# Substitutions in a nanobody directed at an OmpR/PhoB-type domain

The nanobody covered a surface of strands and adjoining loops on its target, an OmpR/PhoB-type domain-containing protein. Much of this surface lay near the N-terminus and mixed aromatic, polar and charged side chains.

Target sequence: MLSNFPFVSGANVTVYPESHELLIAGKSVHCTPALFRLLTVLLKNYCATVSYNSLLDVGDRPLLAREQNLLKVQISYLRRLLKNSRAQLEIKNVYDTGYQARPRR

Starting nanobody: EVQLVESGGGLVQAGGSLRLSCVASGITIRGRQFAWYRQPPGNERDWVATIAPNKAEYADSVKGRFTVSRDNAKNTLYLQMNSLEPEDTATYYCWDPEHRIWGQGTLVTVSS

Here is the predicted structure of the unmutated complex.
């Protein structure tokens, strides 16, 4: 269900889209605009797969090689941010489809 | 002003059960999302569970043992904790992500 609240959350991670704020375990965490956007989309679709195209905000077409590489790099940075901040959340690649945010084991 | 007050903590032996309460004031809990966290001695706060209008979510370490619920008439959130283990020893907090308010916490001690 999409949230009607001023925030979106999963596990111990909460984003506030209006103010561009990220909290993990209730503490503010610095996040670049690009990573914040990715995390917001993933959390709005928590436990569901978001296509590669939707994550890059591009049309329904084959991705360019540089677009694929950009997304992989951005996801890698997002995973590092989540790990360094002790997020109880993981970002899983769903082969040939997209990425999914879900509770970390 | 929005306030959350936890209660129901105490000393319990391993294998036992305990129900925590979180009474909200200054807001109505109906239709809103809240979470339970816990802070083990000497450690950071860990997420335990989230209760939203149509769903509940649990940390892997408590699935099957803990249950969240609410009583809108009493404006109260609950955390039912069963099959308690010493590792569940912590101060338990309720969290309102909308107003960014923590409760004062209630201590749960589980002895072996």
């Amino acid at each position: 269900m999409l949230s009607n609240f001023p925030f979106v959350s999963g596990a111990n991670v909460t984003v506030y889209p209006e103010s561009h704020e990220l909290l993990i375990a209730g503490k503010s965490v610095h996040c670049t605009p690009a990573l914040f956007r990715l995390l917001t989309v993933l959390l709005k679709n928590y436990c569901a797969t978001v296509s590669y195209n939707s994550l890059l905000d591009v049309g329904d077409r084959p991705l360019l090689a540089r677009e694929q590489n950009l997304l992989k790099v951005q996801i890698s940075y997002l995973r590092r941010l989540l790990k360094n901040s002790r997020a109880q959340l993981e970002i899983k690649n769903v082969y040939d489809t997209g990425y999914q945010a879900r509770p970390r084991r | 002003e929005v306030q959350l007050v936890e209660s129901g903590g105490g000393l319990v032996q391993a294998g036992g059960s305990l129900r925590l309460s979180c009474v909200a004031s200054g807001i109505t809990i109906r239709g809103r999302q809240f979470a339970w966290y816990r802070q083990p001695p000497g450690n950071e706060r860990d997420w335990v569970a989230t209760i939203a209008p149509n769903k509940a979510e649990y940390a892997d370490s408590v699935k099957g043992r803990f249950t969240v619920s609410r009583d809108n008439a009493k404006n109260t959130l609950y955390l039912q904790m069963n099959s308690l283990e010493p590792e569940d020893t912590a101060t338990y907090y309720c969290w309102d992500p909308e107003h960014r308010i923590w409760g004062q916490g209630t201590l749960v001690t589980v002895s072996s």

All structures and binding outcomes were computed predictions, not experimental measurements. Numbering is sequential along each chain, not by an antibody scheme, and residues belong to the nanobody unless labelled as the target's. Each mutant was built on and compared with the template, the best design up to that point.

## CDR1 and CDR2

The first mutant combined Q33V in CDR1 with E57N in CDR2. Q33 had rested against target F7 and hydrogen-bonded to target S9, while E57 had hydrogen-bonded to target Y46 and the backbone of target A11. The effect on predicted binding was strongly detrimental. The complex could not be modelled reliably, so contacts offered no explanation.

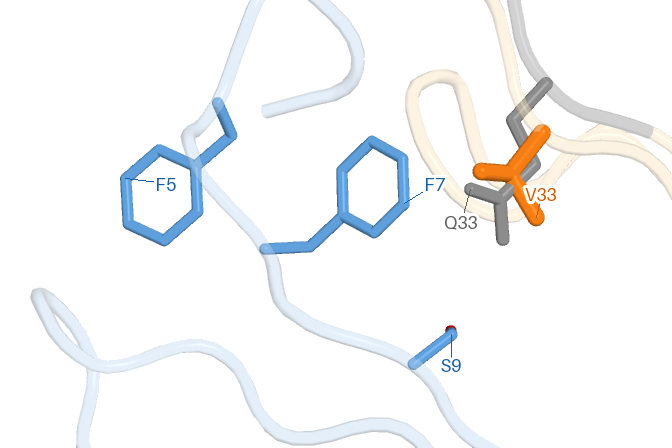
Q33V near target F5, F7 and S9, with the old side chain gray, the new one orange and target residues blue. Only one of the repeated predictions is pictured each time, with dashes for its possible hydrogen bonds; a bond that most other predictions lack is treated as absent in the text.

Q33F replaced the same glutamine and was paired with A56I, at a CDR2 position lacking stable target contact. When these were introduced, predicted affinity rose, and the mutant became the template. F33 lay against target F5, F7 and S9, and K55 gained a hydrogen bond to the backbone of target S9. Aromatic packing plausibly helped, although neither substitution was tested alone.

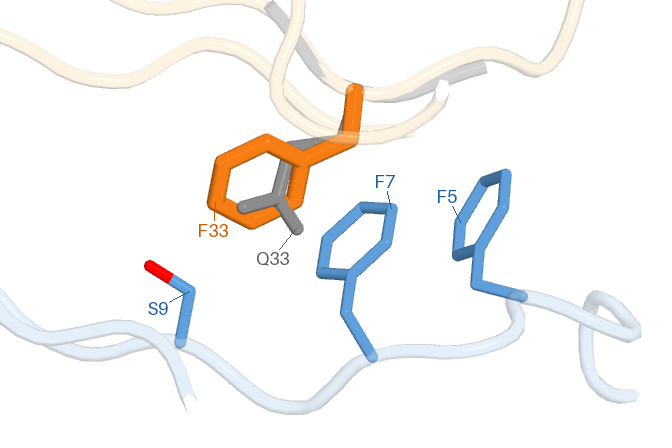
Q33F beside target F5, F7 and S9.

E57Q neutralized the glutamate that leaned on target Y46 and hydrogen-bonded to it. The computed verdict was a severely impaired binder. Q57 kept the packing but lost the bond, perhaps because an amide accepts a hydrogen bond from a tyrosine hydroxyl less strongly than a carboxylate does.

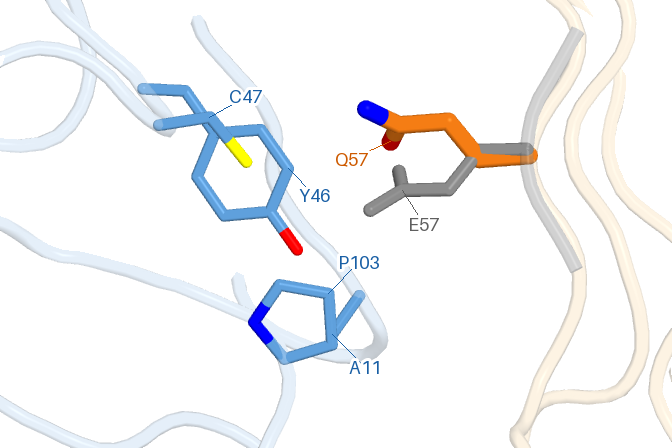
E57Q with target A11, Y46, C47 and P103.

E57D shortened that glutamate, while R32G removed a CDR1 side chain that only grazed target F5. The effect on modelled binding was favorable, and both were carried forward. D57 retained the hydrogen bond to target Y46 without the packing, and G32 remained marginal to the interface. A less mobile acid or a more accommodating loop may have helped, but their contributions were not separated.

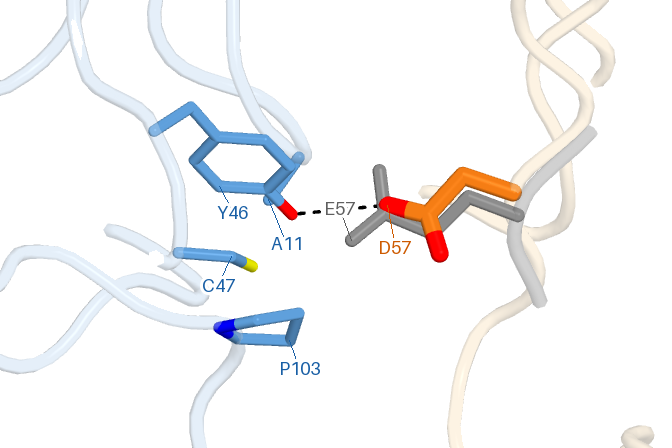
E57D with target A11, Y46, C47 and P103.

## CDR3 and the edge of CDR1

P97I and E98F altered adjacent CDR3 residues. P97 had contacted target F7 and formed a backbone hydrogen bond with target Y16, while E98 had lain against target P6 and F7. With both substitutions in place, predicted affinity fell sharply. These contacts persisted, but others were rearranged: Y37 traded target N12 for target G26, and F33 lost target S9. The bulkier pair may have disturbed the fit elsewhere.

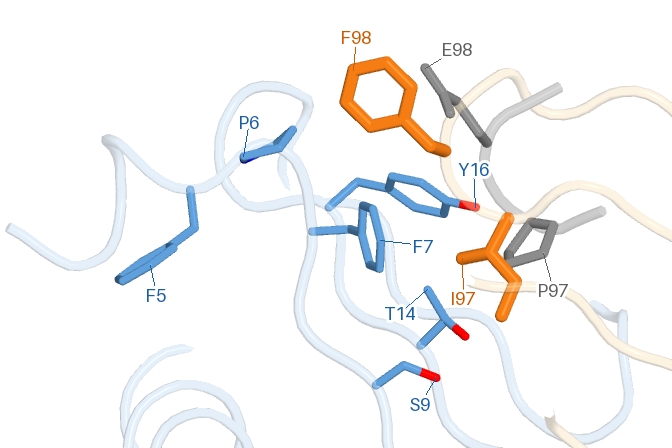
P97I and E98F among target F5, P6, F7, S9, T14 and Y16.

P97E replaced the same proline, and G32D replaced the glycine that skimmed target F5. The prediction was a greatly impaired binder. E97 kept the proline's contacts and added hydrogen bonds to target S9 and T14, while D32 stayed peripheral. However, D46 lost its salt bridge with target R86, and E98 lost target P6. The new bonds possibly failed to repay the cost of desolvating an acid or losing proline's rigidity.

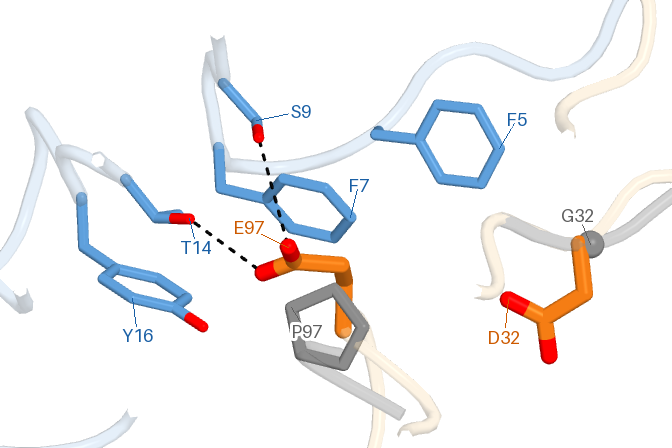
P97E and G32D with target F5, F7, S9, T14 and Y16.

G31N added an amide side chain at another CDR1 position in glancing contact with target F5. Its effect on predicted binding was essentially neutral, and the template was retained. N31 also scarcely reached the target, which probably explained the tolerance.

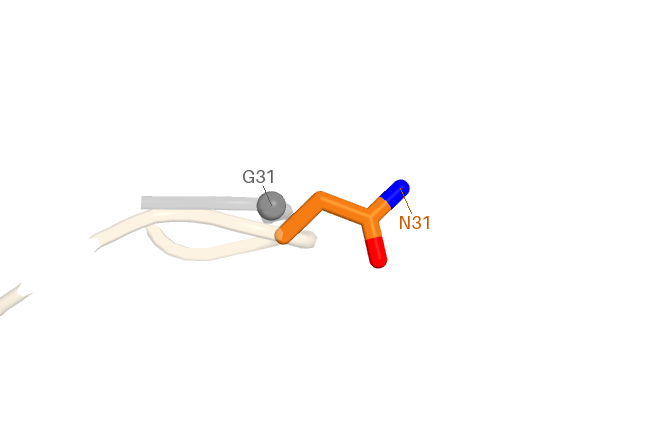
G31N, with no target residue close enough to be drawn.

## CDR2 and CDR3 at the target's strands and tyrosines

K55M replaced the CDR2 lysine that hydrogen-bonded to the backbone of target S9. When methionine was introduced, predicted affinity rose, and this mutant became the template. M55 settled against target Y46, although E44 and D46 lost contacts with target R86. A flexible, nonpolar side chain probably suited the tyrosine ring and was cheaper to desolvate than lysine.

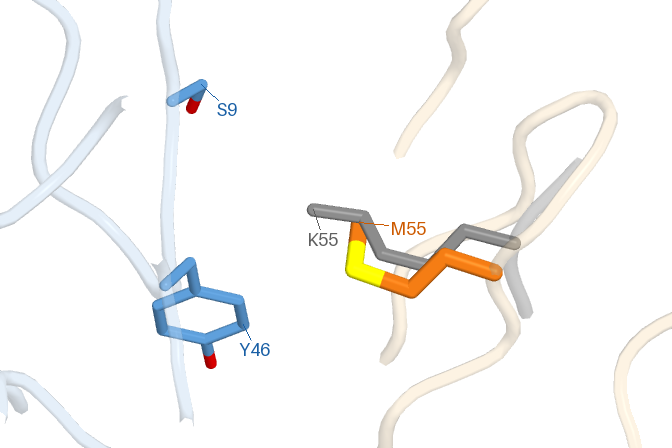
K55M with target S9 and Y46.

P97I was then made alone, at the proline adjoining target F7 and Y16. The modelled verdict was an impaired binder. I97 preserved both contacts, but E98 parted from target P6. This suggested that proline mattered for shaping CDR3 as well as for what it touched.

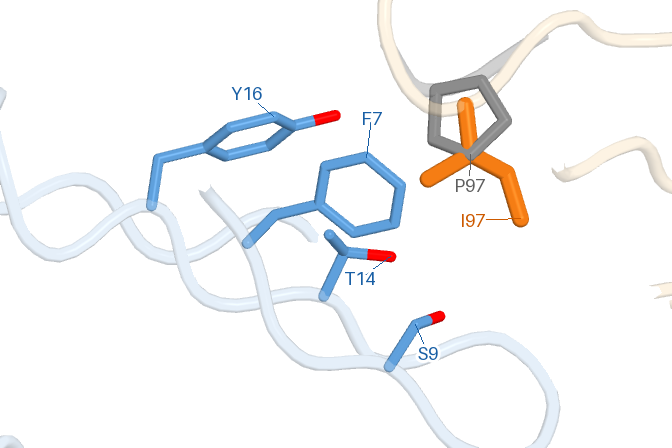
P97I with target F7, S9, T14 and Y16.

R100L replaced the CDR3 arginine that lay against target Y16 and formed a salt bridge with target E21. The effect on computed binding was severely detrimental. L100 made no lasting contact, and the nanobody shifted on the target. Arginine's reach and positive charge, both absent in leucine, probably anchored this side of the interface.

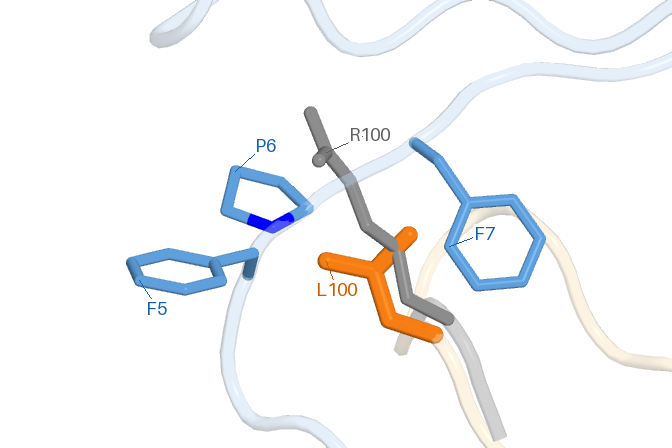
R100L with target F5, P6 and F7, the old binder superimposed on the new pose.

G32N and D57S changed, respectively, the glycine grazing target F5 and the aspartate hydrogen-bonded to target Y46. When they were combined, predicted affinity dropped steeply. N32 stayed at the margin, while S57 lost the bond and hardly reached the tyrosine. Together with E57Q, this pointed to a need for a carboxylate at position 57, although losing G32 could also have contributed.

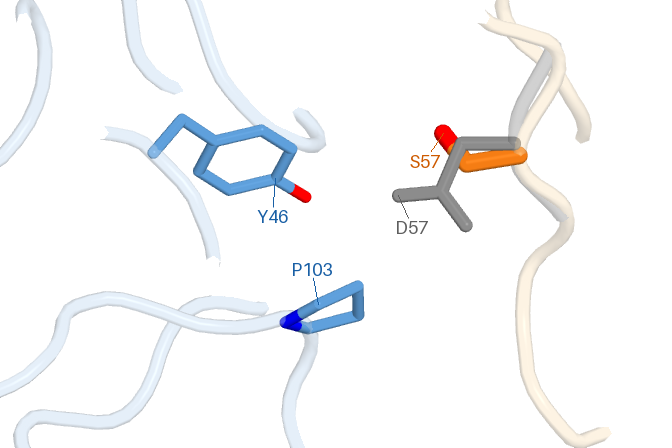
D57S with target Y46 and P103.

## Around the target's N-terminal phenylalanines

F33Q and D57E restored two starting residues. F33 had contacted target F5, F7 and S9, and D57 had hydrogen-bonded to target Y46. The verdict was a binder predicted to be impaired. Q33 still touched both phenylalanines but not the serine. E57 bonded to the tyrosine and rested on it, whereas M55 lost its contact there. Poorer aromatic packing, crowding by the longer acid, or both may have been responsible.

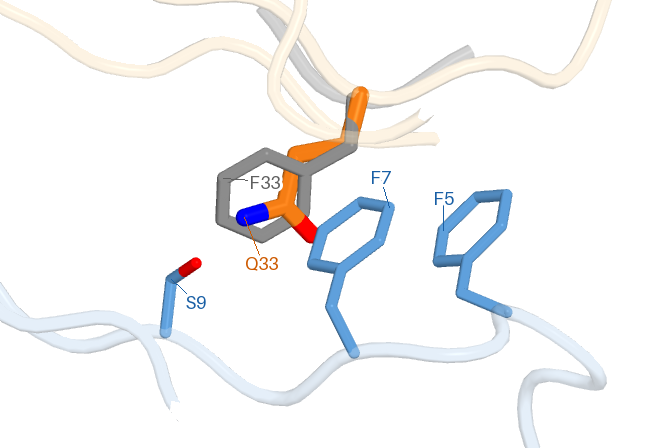
F33Q beside target F5, F7 and S9.

E98V and R100N removed two CDR3 charges. E98 had covered target P6 and F7, and R100 had engaged target Y16 and E21. Their joint effect on predicted binding was highly detrimental. No dependable model of the complex emerged. Loss of the arginine was a plausible cause, given R100L, but a contribution from valine could not be excluded.

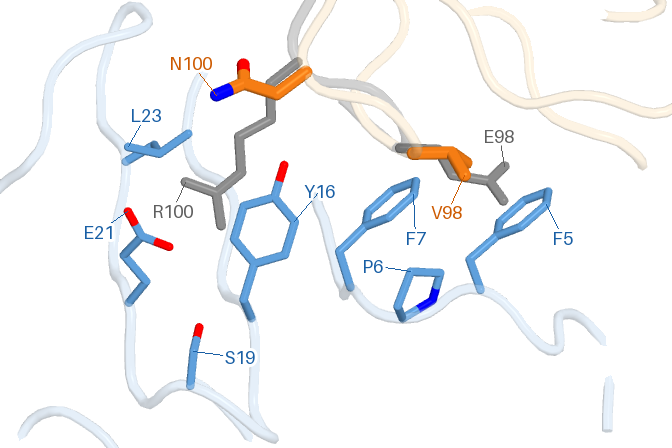
E98V and R100N with target F5, P6, F7, Y16, S19, E21 and L23.

T50I changed a CDR2 threonine that lightly touched target A11, and P97F enlarged the residue beside target F7 and Y16. When both were introduced, expected affinity fell markedly. The nanobody's placement was too uncertain to assign contacts. The result was consistent with the other replacements of P97, though the role of T50I remained unknown.

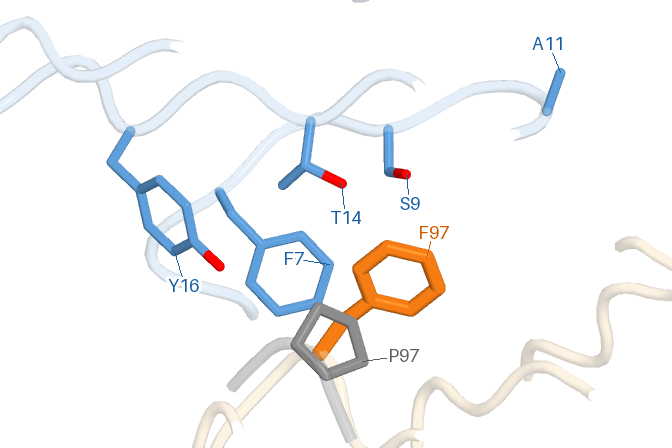
P97F with target F7, S9, A11, T14 and Y16, the mutant superimposed on the template's pose.

F33P replaced the aromatic ring resting on target F5, F7 and S9. The computed result was a greatly impaired binder. P33 still reached both phenylalanines but not the serine, while P53 lost target F5 and E98 lost target P6. Proline probably filled this space poorly and may have distorted the local backbone.

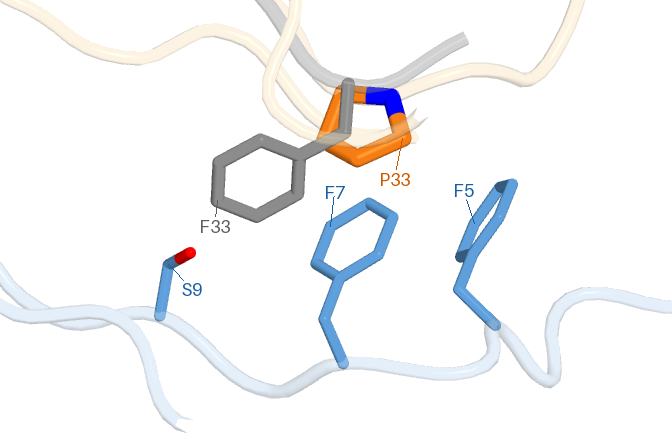
F33P beside target F5, F7 and S9.

G31E placed an acid where glycine had brushed target F5, and E98K reversed the charge beside target P6 and F7. The effect on modelled binding was roughly neutral, and the template was kept. Both new residues reproduced the old contacts. Position 98 probably packed through the aliphatic stem common to glutamate and lysine, although the substitutions could have offset each other.

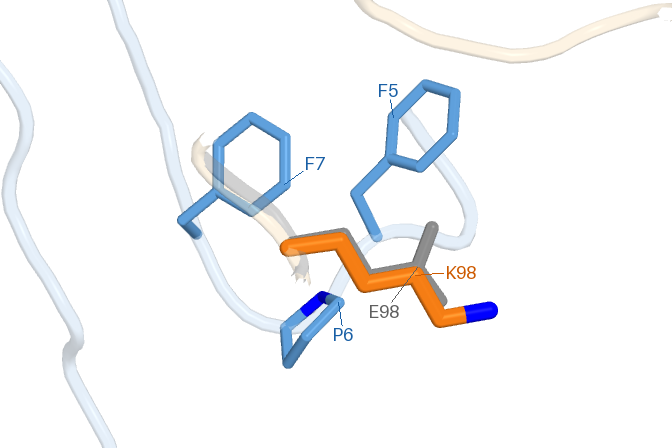
E98K with target F5, P6 and F7.

## The whole interface

The best design was the template established by K55M, which also carried R32G, Q33F, A56I and E57D. Its predicted binding was far better than that of the starting nanobody, and its interface was modelled with confidence.

Final nanobody: EVQLVESGGGLVQAGGSLRLSCVASGITIRGGFFAWYRQPPGNERDWVATIAPNMIDYADSVKGRFTVSRDNAKNTLYLQMNSLEPEDTATYYCWDPEHRIWGQGTLVTVSS

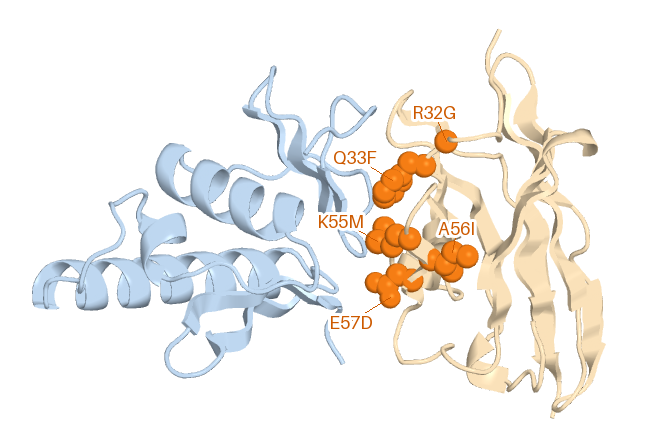
The final complex, with the target pale blue, the nanobody pale orange and side chains that differ from the start as orange spheres.

The predictions favored an aromatic residue at position 33 against target F5 and F7. At target Y46, they favored nonpolar methionine at 55 beside a hydrogen-bonding acid at 57, which was aspartate in the best design. In CDR3, they favored proline at 97 against target F7 and arginine at 100 spanning target Y16 and E21. Other modelled contacts went untested, including framework Y37 and W47 around target N12, framework E44 with target K27 and R86, and W95 with target G26.

Position 31 appeared tolerant, and 98 accepted lysine alongside G31E, whereas the separate value of G32 and I56 was unresolved. The predictions argued against neutralizing position 57, placing a small side chain at 33, or replacing P97 or R100, even when a replacement for the proline offered additional hydrogen bonds.